Biochemist: The target is human microtubule-associated protein 1 light chain 3 gamma: MPPPQKIPSVRPFKQRKSLAIRQEEVAGIRAKFPNKIPVVVERYPRETFLPPLDKTKFLVPQELTMTQFLSIIRSRMVLRATEAFYLLVNNKSLVSMSATMAEIYRDYKDEDGFVYMTYASQETFG

The starting binder is a nanobody, numbered sequentially along its chain: QLQLVESGGGLVQPGGSLRLSCEASGSISGILEMAWYRQAPGKQRELVAWIVAEVWTDYADSVKGRFTISRDNAKNTVYLQMNSLRPEDTAIYYCAALQLRGDPATMHWGKGTPVTVSS

This is the structural model for those sequences.
Amino acid sequence: MPPPQKIPSVRPFKQRKSLAIRQEEVAGIRAKFPNKIPVVVERYPRETFLPPLDKTKFLVPQELTMTQFLSIIRSRMVLRATEAFYLLVNNKSLVSMSATMAEIYRDYKDEDGFVYMTYASQETFG
Amino acid sequence: QLQLVESGGGLVQPGGSLRLSCEASGSISGILEMAWYRQAPGKQRELVAWIVAEVWTDYADSVKGRFTISRDNAKNTVYLQMNSLRPEDTAIYYCAALQLRGDPATMHWGKGTPVTVSS
């Protein structure tokens, strides 16, 4: 019986694109939209419970809170009202739900200029 | 209320081209991105292409190099230029918009426009 979800065979974004290419992409976006934050959202490595997210790259206003961003990510999943998930920054850090993307960018941006996050279920993370 | 209306679908031969249009009207403030999805019979809906801020785009691997998403802000319209069409591209194509006007964010969908690629 095949699994109901596509098994990821896709390498992480950092492994699919060179640092130079990633830096060039961010530089172009930041030059045109200096008040927006580019974010890459990927599946936590051992996550098997949550439905797949349909895209990995997001561009969001710098004043957006983590609460609002979690709402955006949730809107792209088919979840029951009682189902929850976490967004981890740099695959390990939970941040305040009131933190803005500007604050997260300042504190956590990658050398390429993206902010990296992973989504994980309660069953997987905690 | 945000409304999305697709047009431009139809029957086309393999190797042919179509241009889909999606016009947004009504409550259009707060749109963060627009996208094209497709759903073939018996299959799950899949993301085909998305566009943010007229310039930041990406595509499903199955359509890269053949499809181009673009936006005309003066007309509040998003396009999908589909070239080198294959029978596997046969599907109902849906326009979608992610809108944040408060909490939570909402995905809005058009009714869809059918595309058939066949001899």

Structural biologist: Every structure and outcome we discuss is a model's prediction, not an experimental measurement.

Biochemist: Does the E54D variant outperform the starting design in predicted binding?

Structural biologist: No, it underperforms, so the start remains our working design. E54, in the binder's CDR2, has no steady partner, while the shorter aspartate forms a salt bridge with target K32. However, binder D58 loses its salt bridge to target K57, and binder A105 its backbone hydrogen bond to target S71. Those losses may outweigh the new pairing.

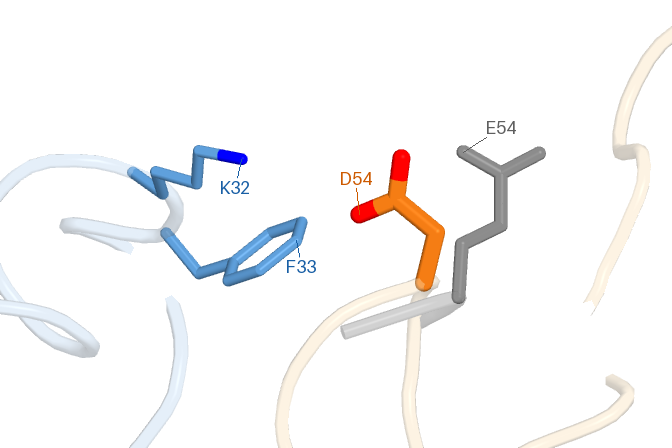
E54D is shown with the old side chain in gray, the new one in orange, and target K32 and F33 in blue. Dashes in these pictures mark polar contacts in a single prediction; the description keeps to bonds found in a majority of the models.

Biochemist: With A53N next door, would the modelled binder hold on more firmly?

Structural biologist: No, less firmly, and alanine stays. Both side chains rest against target F33, and asparagine adds a hydrogen bond to target K36. Stripping water from an amide beside an aromatic ring may cost more than that bond repays.

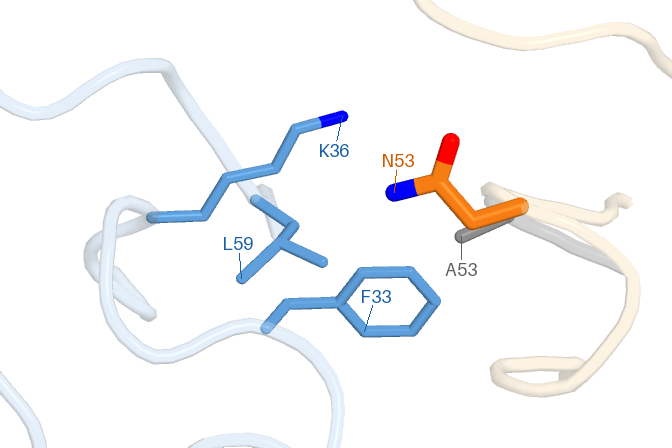
A53N is shown with target F33, K36 and L59.

Biochemist: V52E, P104T and M107L together: good idea or bad idea?

Structural biologist: Good idea. Predicted affinity rises sharply, and this becomes the working design. In CDR2, V52 simply lies against target L59, whereas glutamate hydrogen-bonds to that strand residue's backbone and forms a salt bridge with target K55. In CDR3, residue 104 only grazes target S71 either way, and L107 has less contact with target S75 than methionine does. The glutamate looks the likeliest contributor, but this variant cannot separate the changes.

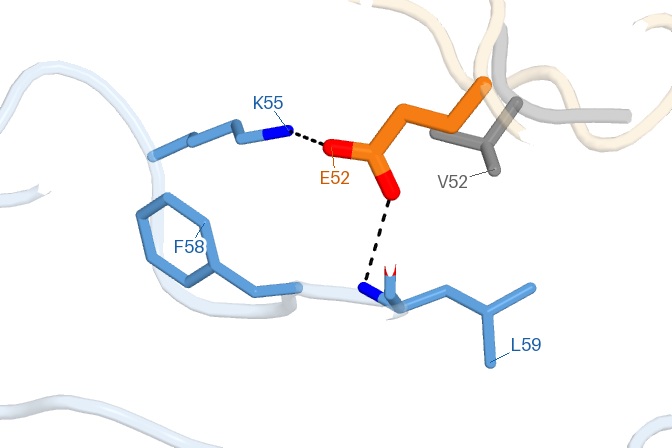
V52E is shown with target K55, F58 and L59.

Biochemist: Would D103S be a step backward?

Structural biologist: No, the prediction is more like standing still, so aspartate stays. In CDR3, D103 sits against target T67 and Q68 and makes a backbone hydrogen bond to S71 on the same helix. Serine merely brushes these residues. Contacts gained elsewhere, such as binder L32 against target I72, may compensate.

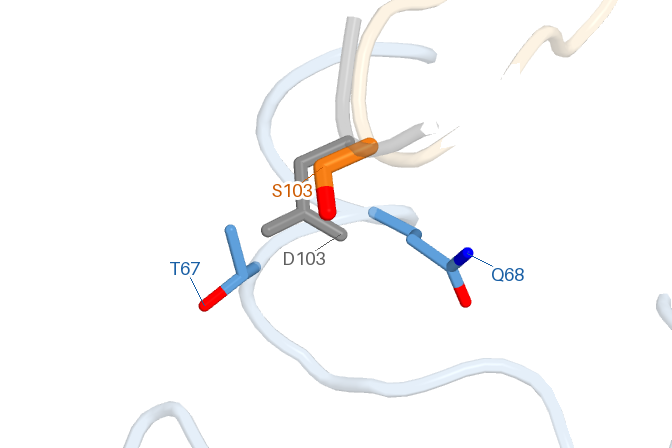
D103S is shown with target T67 and Q68.

Biochemist: Does A105L outperform the working design?

Structural biologist: No, it is predicted to underperform badly and is dropped. The binder's small A105 nestles against target S71 and I72, with a backbone hydrogen bond to S71. With leucine, the model cannot place the binder reliably, so there are no new contacts to read. My inference is that leucine has too little room against this helix.

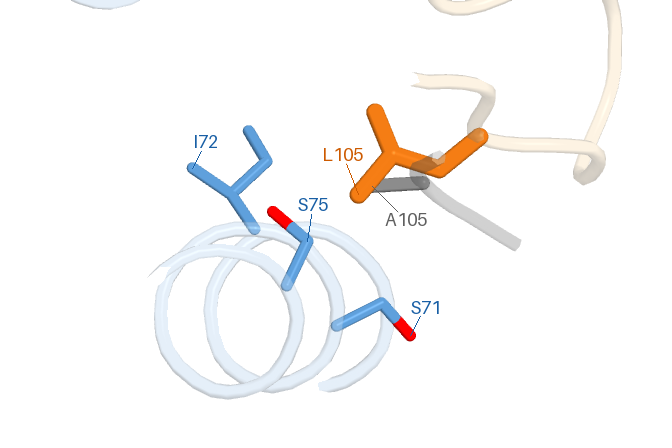
A105L is shown with target S71, I72 and S75.

Biochemist: With E52I, G102Y and T104Q, would the predicted grip be firmer?

Structural biologist: No, far weaker, and none is carried forward. Isoleucine touches target L59 but gives up glutamate's hydrogen bond to that backbone and its salt bridge to target K55. Binder residue 102 keeps its backbone hydrogen bond to target Q68, and 104 still skims target S71. I suspect the lost polar contacts, though replacing a flexible glycine could also strain CDR3.

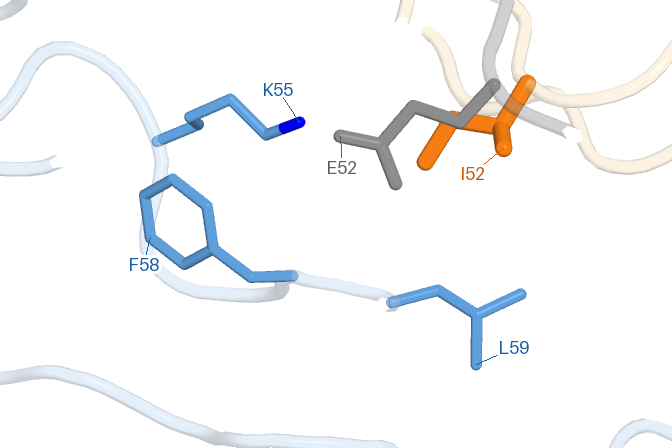
E52I is shown with target K55, F58 and L59.

Biochemist: L107M, restoring the original residue: good idea or bad?

Structural biologist: Good idea, with a slight rise in computed affinity, so it joins the working design. Leucine hardly reaches target S75, while the longer, more flexible methionine settles against it. Binder L32 also picks up contact with target I72.

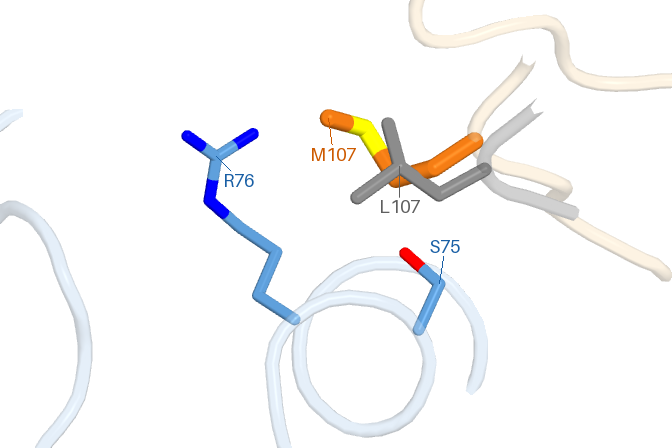
L107M is shown with target S75 and R76.

Biochemist: Would E52M, E54Y and V55F, all in CDR2, set the binder back?

Structural biologist: No, predicted binding stands about still, and the working design is unchanged. Methionine trades glutamate's salt bridge and hydrogen bond for packing along target K57, F58 and L59. Tyrosine leans on target F33, which E54 scarcely meets, and phenylalanine adds target I29 to valine's contacts with K32 and F33. Extra nonpolar contact may offset the lost polar bonds, though the individual effects are unknown.

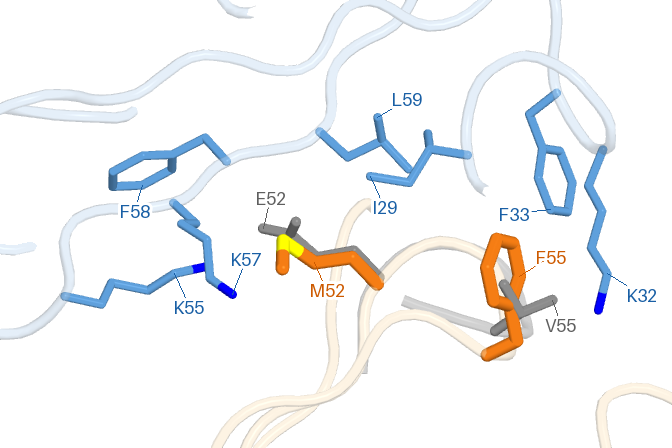
E52M and V55F are shown with target I29, K32, F33, K55, K57, F58 and L59.

Biochemist: Does a variant with L32N, E33W and D103T beat the working design?

Structural biologist: No, it falls far short in the prediction and is set aside. In CDR1, binder L32 lies against target P61 and I72, and binder E33 forms salt bridges with target K55 and R76. Binder D103 meets the target helix at T67, Q68 and S71. The variant yields no trustworthy arrangement of the complex. Putting a bulky, neutral ring where an acid pairs with positive charges is a plausible cause, but the other changes may share the blame.

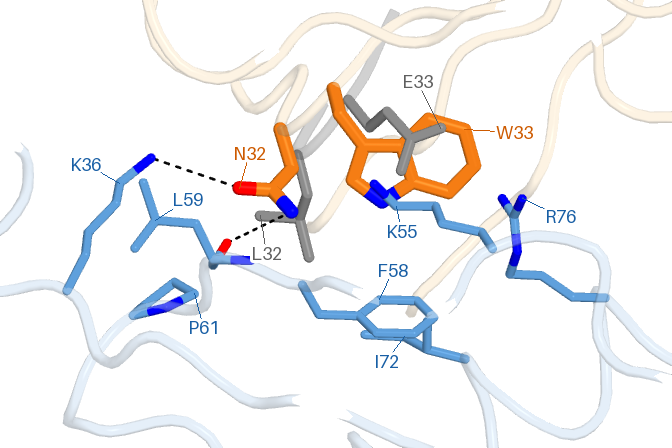
E33W and L32N are shown with target K36, K55, F58, L59, P61, I72 and R76.

Biochemist: Would L98Y make the modelled binder hold more tightly?

Structural biologist: No, much less tightly, so leucine stays. In CDR3, L98 makes a hydrophobic contact with target I72. Tyrosine instead lies against target R76 and hydrogen-bonds to it. That bond seems a poor substitute for the nonpolar fit, although the contacts alone don't explain so large a drop.

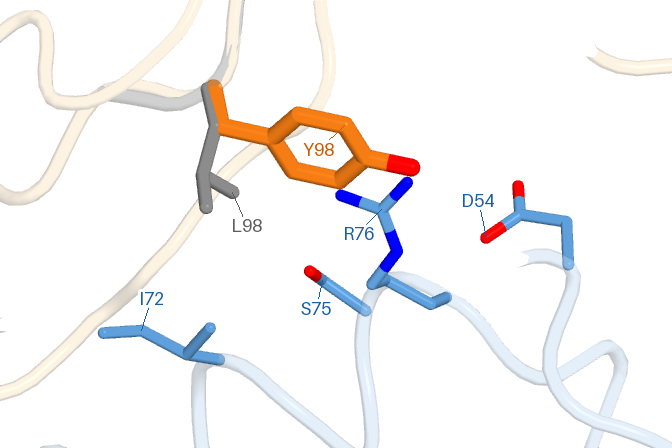
L98Y is shown with target D54, I72, S75 and R76.

Biochemist: And V55E, good idea or bad?

Structural biologist: Good idea. Predicted affinity rises, and the working design takes it on. Binder V55 rests against target K32 and F33. Glutamate keeps the K32 contact and adds a salt bridge to it, while binder W56 now meets target F33. Glutamate probably suits this spot because its carbon stem can lie along the lysine while its tip pairs with the charge.

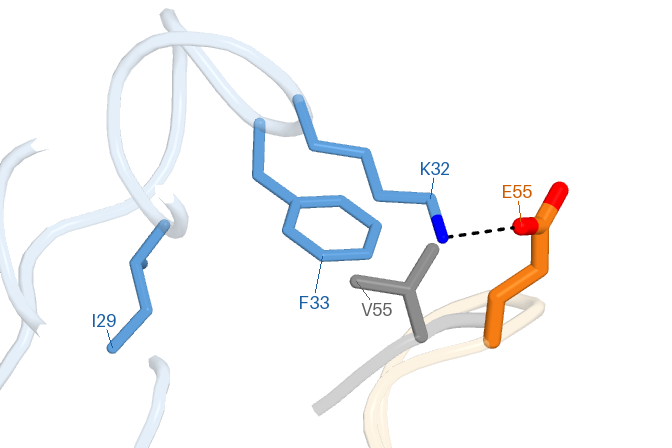
V55E is shown with target I29, K32 and F33.

Biochemist: Would W56I, T104H and A105M be a step backward?

Structural biologist: Yes, computed binding worsens greatly, and they are discarded. Binder W56 spans target I29, F33, K57, F58 and L59, while binder A105 fits against target S71 and I72, and T104 is peripheral. No dependable bound structure emerges for the variant. Isoleucine probably cannot cover tryptophan's patch, and methionine may crowd the helix, but their effects can't be separated.

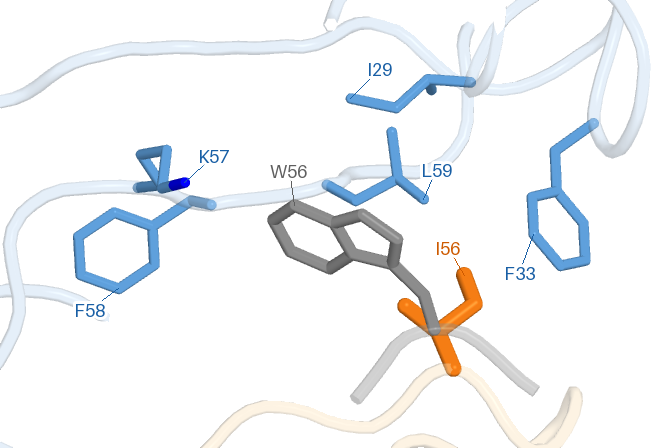
W56I is shown with target I29, F33, K57, F58 and L59.

Biochemist: Does A105V do better than the working design?

Structural biologist: No, it is predicted to do worse, and alanine remains. Valine still touches target S71 and I72, but the backbone hydrogen bond to S71 disappears, and binder D103 loses contact with target T67. Together with the leucine result, this suggests that added bulk keeps CDR3 from seating closely.

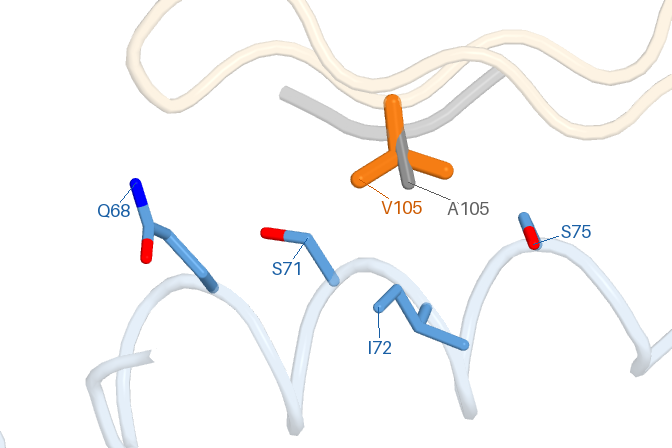
A105V is shown with target Q68, S71, I72 and S75.

Biochemist: Given E52Q, would you expect a firmer hold?

Structural biologist: No, the predicted hold is slightly looser, so glutamate stays. Glutamine preserves the hydrogen bond to the backbone of target L59, but the salt bridge to target K55 becomes a hydrogen bond. Because the side chains are so similar in shape, the charge itself appears to give a small benefit.

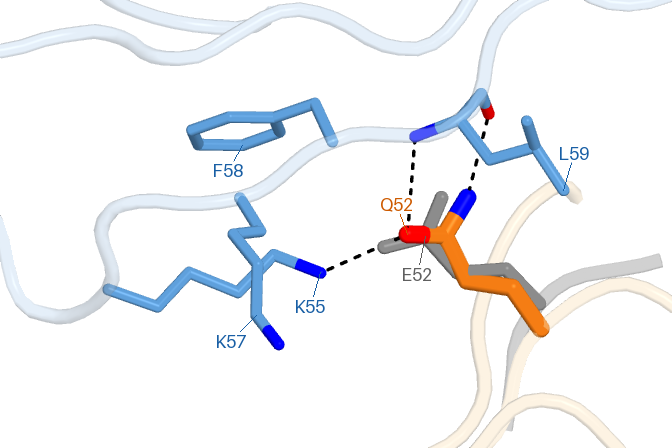
E52Q is shown with target K55, K57, F58 and L59.

Biochemist: T104N: good or bad for binding?

Structural biologist: Neither, really. Modelled binding holds steady, and threonine is retained. Both residues only graze target S71, so exchanging these small polar groups alters little locally.

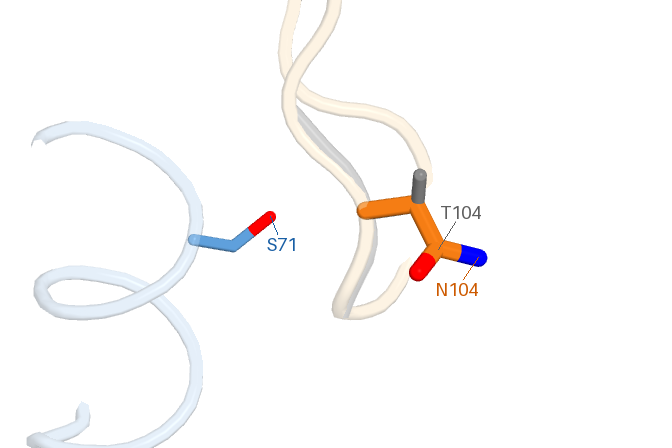
T104N is shown with target S71.

Biochemist: Would T104P, returning to the starting residue, lose ground?

Structural biologist: Yes, predicted binding worsens slightly, so T104 stays. Contact with target S71 remains marginal, but binder G102 loses its backbone hydrogen bond to target Q68, and binder D103 no longer touches target T67. Farther away, binder D58 loses its salt bridge to target K57. Proline's ring may restrict how the neighboring backbone settles.

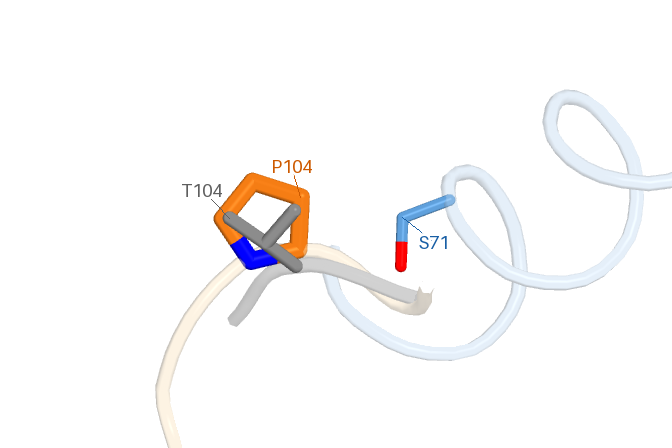
T104P is shown with target S71.

Biochemist: Does D103N outperform the working design?

Structural biologist: No, they perform alike in the prediction, and aspartate is kept. Asparagine loses the packing against target Q68 but retains the contact with T67 and the backbone hydrogen bond to S71. As with serine, removing the negative charge here seems to cost little.

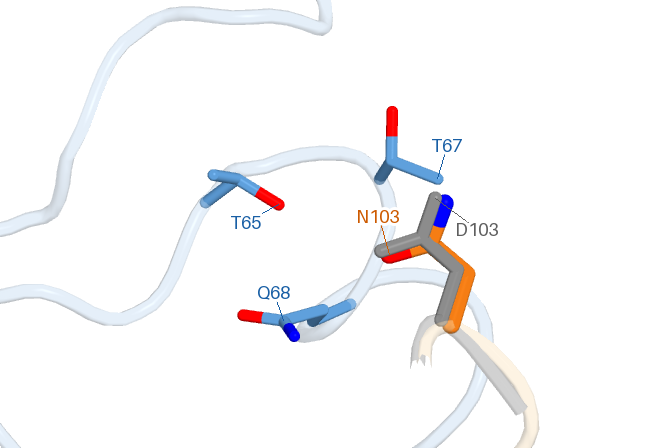
D103N is shown with target T65, T67 and Q68.

Biochemist: With T104E, would the modelled binder hold on more firmly?

Structural biologist: No, about as firmly as before, so it isn't adopted. Like threonine, glutamate hardly meets target S71, and it finds no positive partner. Elsewhere, binder A53 gains contact with target K36, while like charges draw close: binder D58 with target E25, and binder K64 with target K17. These shifts have no clear net effect.

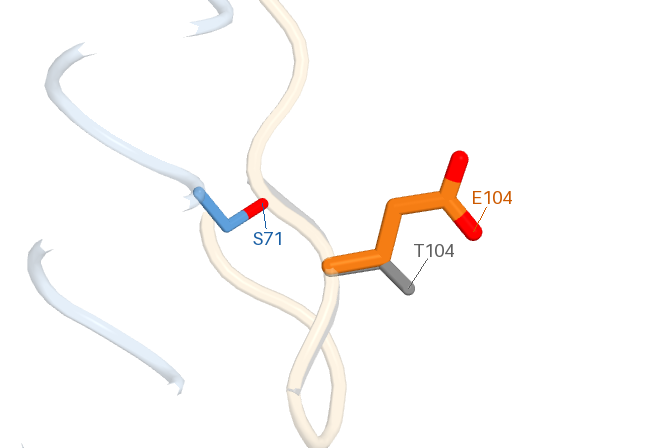
T104E is shown with target S71.

Biochemist: M107L in the present working design: good idea or bad?

Structural biologist: Neither. Predicted binding holds steady, and methionine stays. Binder M107 now rests against target R76, while leucine just brushes target S75. Methionine's earlier edge is slight and doesn't recur here, so any preference looks weak.

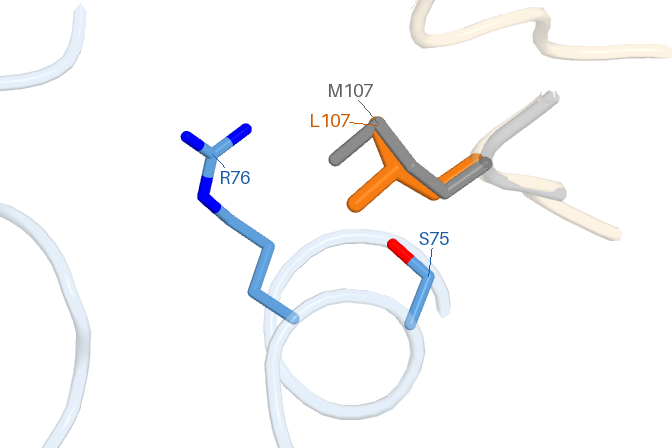
M107L is shown with target S75 and R76.

Biochemist: Which design comes out best overall?

Structural biologist: The one carrying V52E, V55E and P104T. It is predicted to bind far better than the start, with a confidently modelled interface. Its sequence is: QLQLVESGGGLVQPGGSLRLSCEASGSISGILEMAWYRQAPGKQRELVAWIEAEEWTDYADSVKGRFTISRDNAKNTVYLQMNSLRPEDTAIYYCAALQLRGDTATMHWGKGTPVTVSS

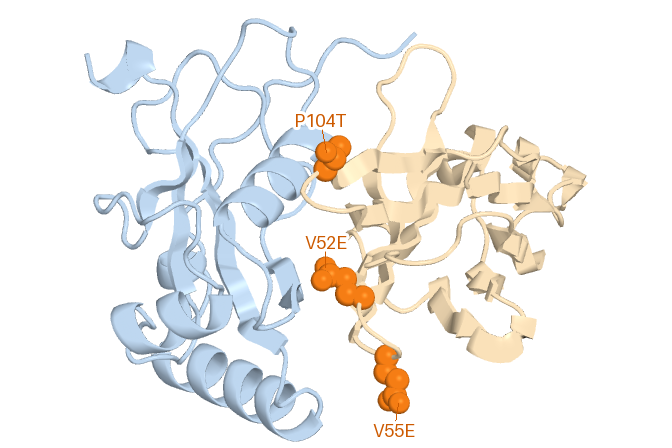
The final complex is shown with the target in pale blue, the binder in pale orange, and side chains that differ from the start as orange spheres.

Biochemist: So what does this target want from a binder?

Structural biologist: The predictions favor well-placed acids facing its basic residues: binder E33 with target K55 and R76, binder E52 with target K55 and the L59 backbone, binder E55 with target K32, and binder D58 with target K57. Single changes support the glutamates at 52 and 55, although a more hydrophobic combination in CDR2 does about as well as the design it is compared with.

They also favor keeping binder W56 spread across target I29, F33 and the K57 to L59 strand. Against the target helix bearing S71 and I72, the binder does best with leucine at 98, a small alanine at 105, and backbone hydrogen bonds from CDR3. Binder Y37, L47 and W50 cover the target loop at D54 and K55, though no variant tests them. Binder positions 103 and 104 accept several polar residues, and 107 takes methionine or leucine.

The predictions argue against bulk at binder position 105, tyrosine at 98 and, mildly, proline at 104. Combinations that remove binder E33 or W56 also fare very poorly. Finally, avoid judging a change by one new polar bond: E54D, A53N and L98Y each gain one, yet each lowers predicted binding.